Mutating a minibinder against SepF

The target is the cell division protein SepF from Fusobacterium.

Target sequence: MEKETSIVFLKPKRFEDCDDCVRYVAEDKIVNVNLKDLKEKDARRLYDYVHGAVYVKQAKLIDIGENIFCCVPKNINSEVKYNQGNTSKSNEEEEIIPFAK

Starting binder sequence: MVVNIYLFELFLELKRRYPGAEVMIESATQLFVTVEGDEELYERVARTIRRFFRERKVVDNKIVEYKLLGGTRKILIHVPYRPGEDVEVDLSIN

Predicted starting complex, target first:
């Protein structure tokens, strides 16, 4: 498989699935994580666990909304576009908290 | 599979107009597009996507554009879930 097709879509069912999320972050893939199937407590734990890996890899975490976040590796340029209604804080990291509303 | 009606309409339009782009319905709220090695095609696709949502006055959707080092361009499109905007589709057809 070519490196250029390096996006992974994950929908963890339990906290222990965080290992898969982190593995793909470590492989410098774009990782889209949907937390919908997790209980709130486990979703927060998994998010924090993956966020640590994102920090270590100097990657970027984008809050998509509706309990979905995307991790973008350092070597990939990404740009979020569009009128998001109530999310206009471009110089802060508040977009990385999926449970904010 | 249940998909947001706007995402499904956009999926069909992109598949019809831009056969050179890979278009995938990822979930009920997300569409994912890949264009390899054709920046001009990418620009047309991206413009169509932005215009599509503007014309329909869809709000709070988010578009994330990626540029990979190899020149591949990708777009992730998210439309917030809204009751009554869903359709049941069979994704076995393109």
């Amino acid at each position: 498989m070519e490196k250029e097709t390096s996006i992974v879509f994950l929908k963890p069912k339990r906290f222990e699935d965080c290992d898969d999320c982190v593995r793909y972050v470590a492989e410098d893939k774009i990782v889209n994580v949907n937390l919908k199937d997790l209980k709130e407590k486990d979703a927060r734990r998994l998010y924090d666990y993956v966020h640590g890996a994102v920090y270590v890899k100097q990657a970027k975490l984008i809050d998509i909304g509706e309990n979905i976040f995307c991790c973008v590796p350092k070597n990939i340029n990404s740009e979020v576009k569009y009128n998001q209604g109530n999310t206009s804080k471009s110089n802060e990291e508040e977009e990385i908290i999926p449970f904010a509303k | 599979m249940v998909v947001n009606i706007y995402l499904f309409e956009l999926f069909l339009e992109l598949k019809r107009r831009y056969p050179g782009a890979e278009v995938m319905i990822e979930s009920a709220t997300q569409l994912f597009v890949t264009v390899e090695g054709d920046e001009e095609l990418y620009e047309r696709v991206a413009r169509t996507i932005r215009r599509f949502f503007r014309e329909r006055k869809v709000v709070d959707n988010k578009i994330v554009e990626y540029k990979l080092l190899g020149g591949t361009r990708k777009i992730l499109i998210h439309v917030p879930y809204r009751p009554g905007e869903d359709v049941e589709v069979d994704l076995s057809i393109n």

Every structure and binding effect described here is predicted by computer, and none has been measured in a lab.

In the starting binder, Q30 sits on strand 3 and hydrogen bonds to the target's N32. Would the Q30Y design be a stronger or a weaker candidate for binding?

Prediction: Weaker, it seems. The model cannot place this design on SepF with confidence. Tyrosine is probably too bulky to reproduce the bond made by glutamine's amide. The starting binder stays the parent, meaning the best design so far and the one each new mutation is made in.

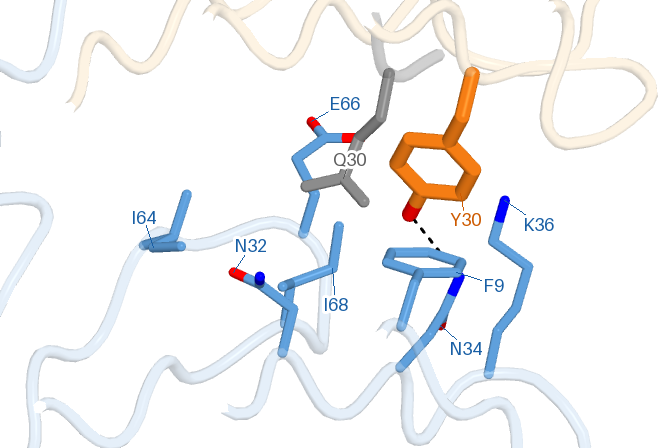
Q30Y with the old side chain in gray, the new one in orange and target residues, including F9, N32 and I68, in blue. In every panel, a dashed line is a polar contact in that particular model; the text goes by what most predictions agree on, which may be fewer bonds.

On binder strand 4, Y66 rests against the target's I30, V72, I76 and S78. What happens to predicted affinity when Y66E is introduced?

Prediction: Affinity falls. No reliable bound structure emerges, but this patch is largely hydrophobic, and a charged carboxylate is likely a poor substitute for an aromatic ring.

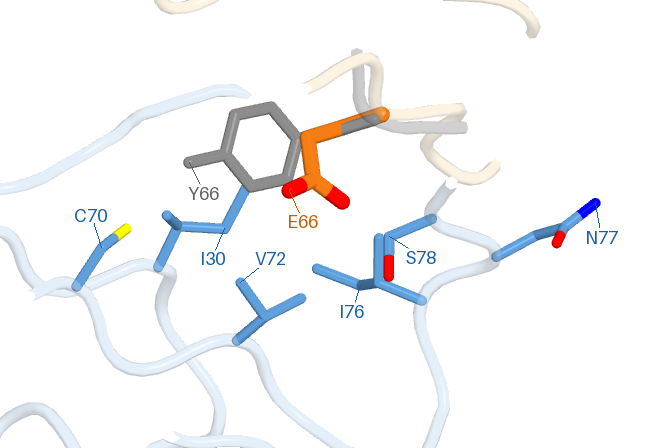
Y66E beside the target's I30, V72, I76 and S78.

Along the same strand, the binder's V64 touches I62 and V80 of SepF. How would V64E change the modelled interaction?

Prediction: It would weaken it. The binding geometry is uncertain. Glutamate would presumably have to shed water to sit between these nonpolar side chains, with little in return.

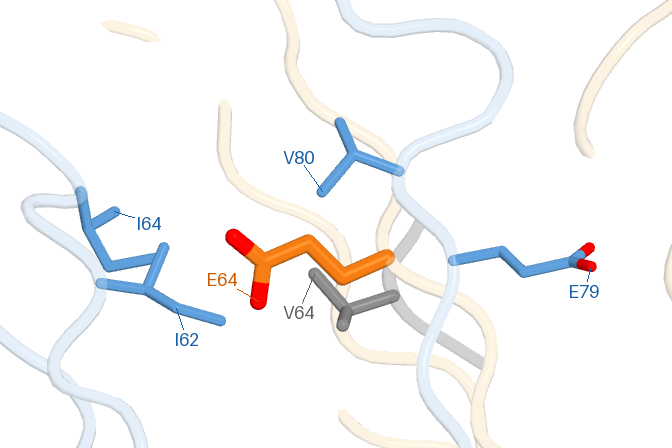
V64E with the target's I62, I64, E79 and V80.

The binder's F32, on strand 3, lies against the target's I7 and F9. Would F32R make a stronger or a weaker candidate?

Prediction: Neither; it seems equivalent, so the parent stays. Arginine keeps the contact with I7 and loses F9. Elsewhere, the backbone of binder V58 gains a hydrogen bond to target N83, and binder Y66 reaches target I7. Arginine's long hydrocarbon stem may partly stand in for the ring.

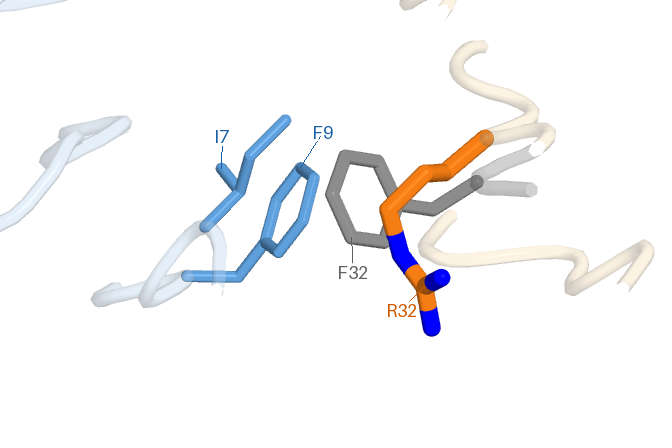
F32R next to the target's I7 and F9.

K62, on binder strand 4, hydrogen bonds to the backbone of target D63 and leans on target I64 and V80. What does K62L do to predicted affinity?

Prediction: Affinity holds steady, and the parent keeps its lysine. Leucine cannot make that side-chain hydrogen bond. Nonpolar packing might compensate, but the modelled complex is too uncertain to tell.

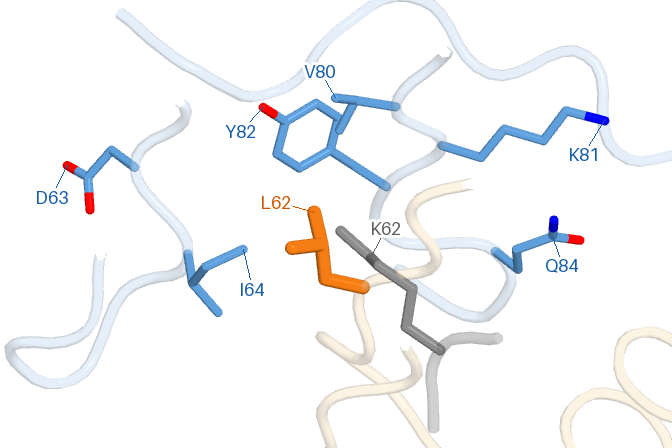
K62L among target residues including D63, I64 and V80.

Back on strand 3, how would Q30V, which puts a small branched residue in place of the binder's hydrogen bond partner for target N32, change the interaction?

Prediction: It would weaken it. There is no dependable structure to inspect. Since a small residue fares badly here too, the lost amide looks a better explanation than bulk alone.

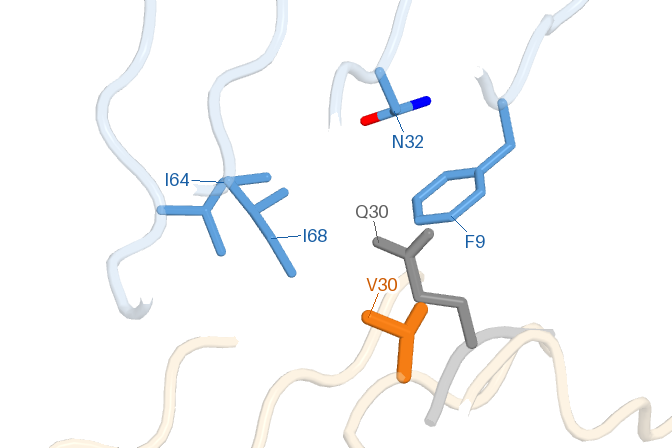
Q30V with the target's F9, N32, I64 and I68.

F32K swaps the binder ring that covers target I7 and F9 for a flexible, positive side chain. Is this a stronger or a weaker candidate?

Prediction: It seems equivalent, and is not carried forward. Like arginine, lysine retains I7 and gives up F9, while the backbone of binder V58 bonds to target N83. The position appears to tolerate a charge at the end of a long carbon chain.

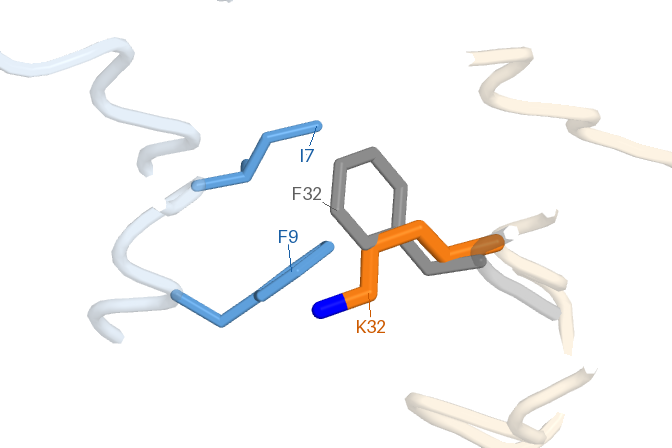
F32K next to the target's I7 and F9.

What happens to predicted affinity when Q30F replaces the binder glutamine bonded to target N32 with a nonpolar ring?

Prediction: Affinity falls. The model settles on no trustworthy arrangement. Tyrosine, valine and phenylalanine all trail glutamine, which suggests that its reach and polar tip matter more here than added hydrophobic surface.

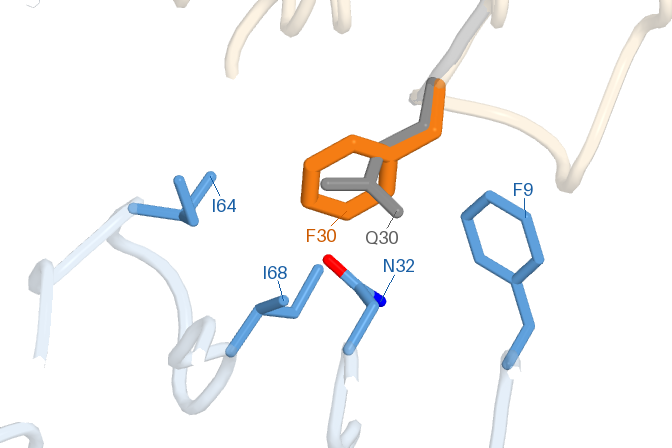
Q30F laid onto the parent's pose, with the target's F9, N32, I64 and I68.

The binder's I63, on strand 4, makes a backbone-to-backbone hydrogen bond with target K81. How would I63D change the modelled interaction?

Prediction: It would weaken it. The design cannot be positioned reliably, so its contacts offer no explanation. Aspartate is a poor strand former compared with isoleucine, and may unsettle the backbone pairing despite the positive lysine nearby.

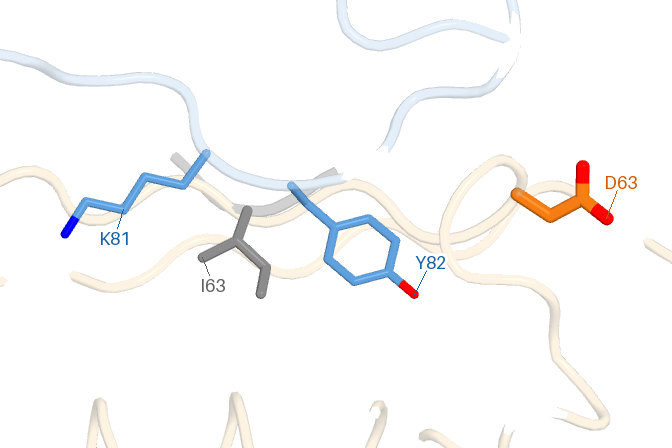
I63D laid onto the parent's pose, with the target's K81 and Y82.

Further along strand 4, binder K67 pairs its backbone with that of target N77. Would K67I be a stronger or a weaker candidate?

Prediction: Neither, it seems, and the parent is unchanged. Isoleucine makes the same backbone hydrogen bond, so the side chain probably contributes little to the interface.

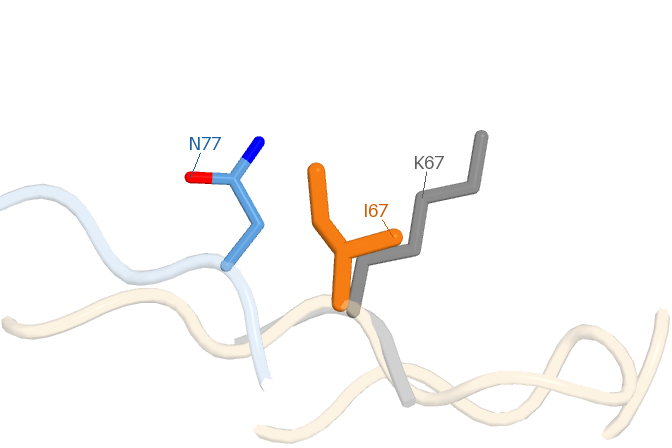
K67I beside the target's N77.

E65, on binder strand 4, pairs with the backbone of target E79, while its side chain lies along target K81 and forms a salt bridge with it. What happens to predicted affinity with E65Y?

Prediction: Affinity drops. How this design would sit on SepF is unclear. Tyrosine has no negative charge to offer K81, making the lost salt bridge a plausible cause.

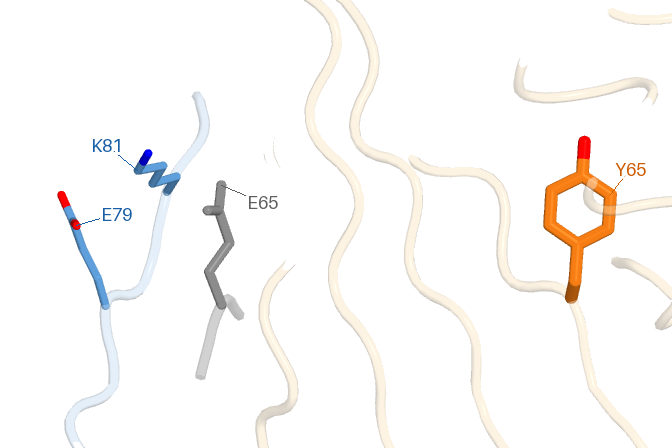
E65Y laid onto the parent's pose, with the target's E79 and K81.

How would F32L, which trades the binder's aromatic contact with target I7 and F9 for a smaller aliphatic side chain, change the interaction?

Prediction: It would strengthen it, and this design becomes the parent. Leucine touches I7 but not F9, and binder Y66 now meets I7 as well. Arginine produces similar contacts without a gain, so contacts alone do not explain the result. A compact, uncharged side chain may simply suit this greasy surface better.

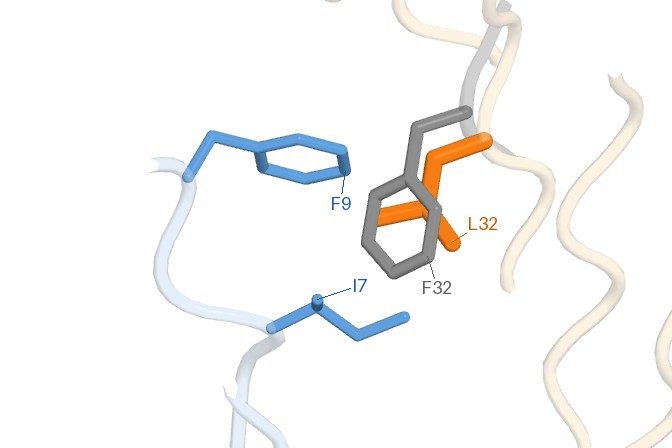
F32L next to the target's I7 and F9.

In the new parent, Y66 contacts the target's I7, I30, V72, I76 and S78. Would adding Y66Q give a stronger or a weaker candidate?

Prediction: Weaker, it seems. The model offers no firm placement. Neutral glutamine loses ground as charged glutamate does, pointing to the missing ring and the added polarity more than to charge alone.

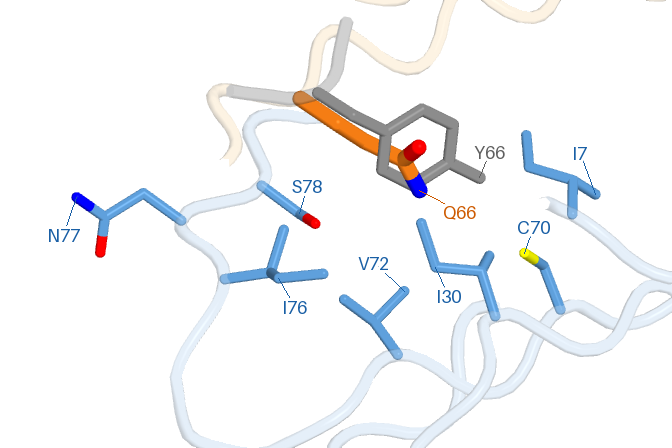
Y66Q among target residues including I7, I30, V72 and I76.

Y66F removes only the hydroxyl from the binder tyrosine on that same target patch. What happens to predicted affinity?

Prediction: Affinity rises sharply, and Y66F joins F32L in the parent. Phenylalanine still covers target I30, V72, I76 and S78, though no longer I7. Binder V64 also loses touch with target V80, and binder L68 with target T5, so extra contacts cannot account for the gain. More likely, the patch favors a ring that brings no polar group to bury.

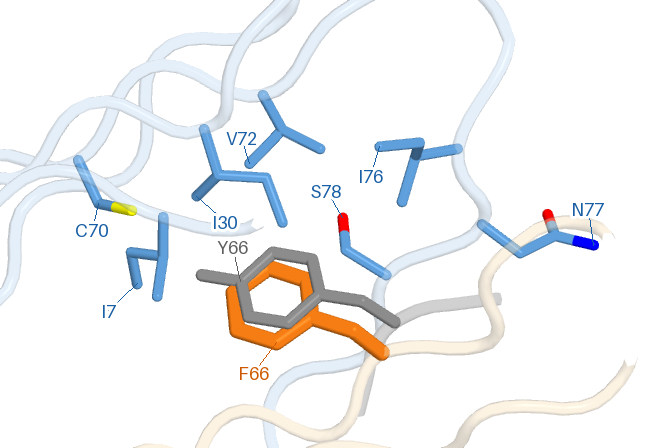
Y66F among target residues including I30, V72, I76 and S78.

On binder strand 5, K74 only grazes the target's S6. How would K74M change the modelled interaction?

Prediction: It would strengthen it, so the parent takes on K74M too. Methionine settles against target I7. It is nearly as long as lysine but uncharged, which probably lets it extend the hydrophobic part of the interface.

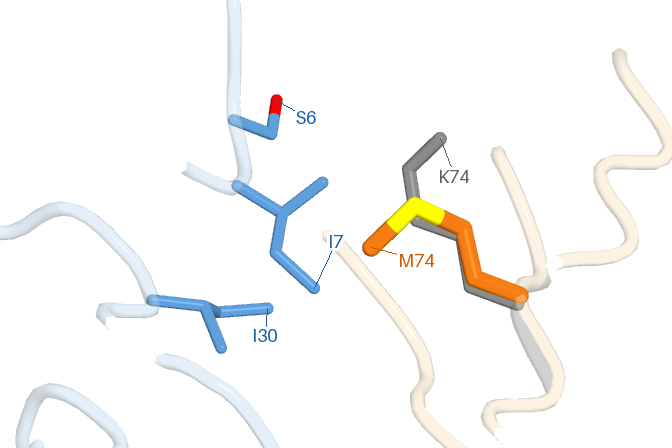
K74M with the target's S6, I7 and I30.

With binder M74 now resting on target I7, would M74I be a stronger or a weaker candidate?

Prediction: Neither; it seems equivalent, and methionine stays. Isoleucine only brushes I7. Binder F66 gains contact with target C70, but binder Q30 loses its bond to target N32 and its packing against target I68, and binder E65 comes near the like charge of target E79. These shifts may roughly cancel.

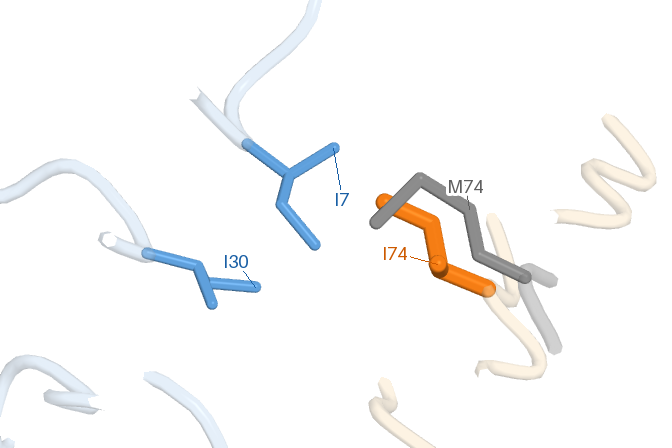
M74I beside the target's I7 and I30.

Binder K67 still meets target N77 backbone to backbone. What happens to predicted affinity when K67N is introduced on strand 4?

Prediction: Affinity holds steady, and the parent retains K67. The backbone bond survives with asparagine, as it does with isoleucine, supporting the idea that the main chain does the work here.

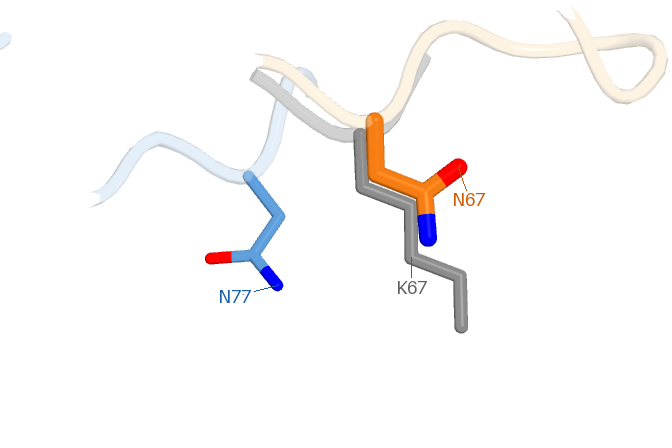
K67N beside the target's N77.

L91 lies in a loop near the binder's C-terminus and has no consistent contact with SepF. How would L91P change the modelled interaction?

Prediction: It would strengthen it, and the mutation is kept. Proline makes no lasting target contact either, so the interface does not explain this gain. Its ring restricts the backbone and might steady the binder's own loop.

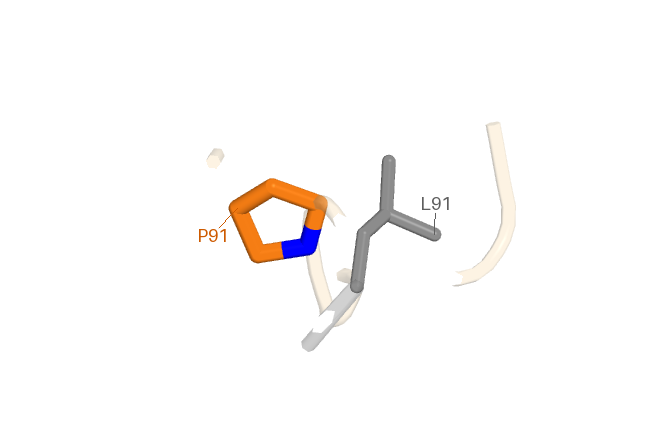
L91P with the old binder laid onto the new pose and no target residue close enough to draw.

The best design overall combines F32L, Y66F, K74M and L91P. It is predicted to be a far better binder than the start, and its interface is modelled with confidence.

Final binder sequence: MVVNIYLFELFLELKRRYPGAEVMIESATQLLVTVEGDEELYERVARTIRRFFRERKVVDNKIVEFKLLGGTRMILIHVPYRPGEDVEVDPSIN

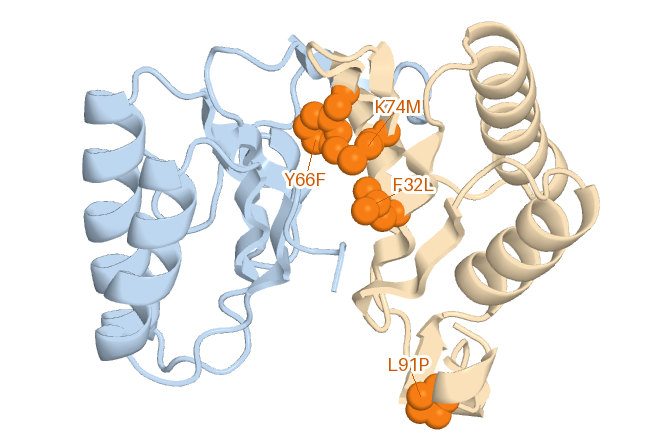
The final complex, with SepF in pale blue, the binder in pale orange and the side chains changed from the start as orange spheres.

The predictions favor a binder that pairs strand 4 with SepF, joining the backbones of binder I63, E65 and K67 to target K81, E79 and N77. Along that binder strand they prefer a strand-forming isoleucine at 63, a nonpolar valine at 64 and glutamate at 65 beside target K81. The largest gain comes from phenylalanine at 66, against the target's I30, V72 and I76. Binder position 67 is permissive, and 62 may be too.

On the neighboring binder strands, the predictions favor glutamine at 30 facing target N32, leucine at 32, which touches both target I7 and F9 in the final complex, and a nonpolar residue such as methionine or isoleucine at 74. Away from the interface, they prefer proline at 91. They argue against acidic residues at binder positions 63 and 64, polar or charged replacements for the ring at 66, tyrosine at 65, and trading the amide at 30 for an aromatic or hydrophobic side chain.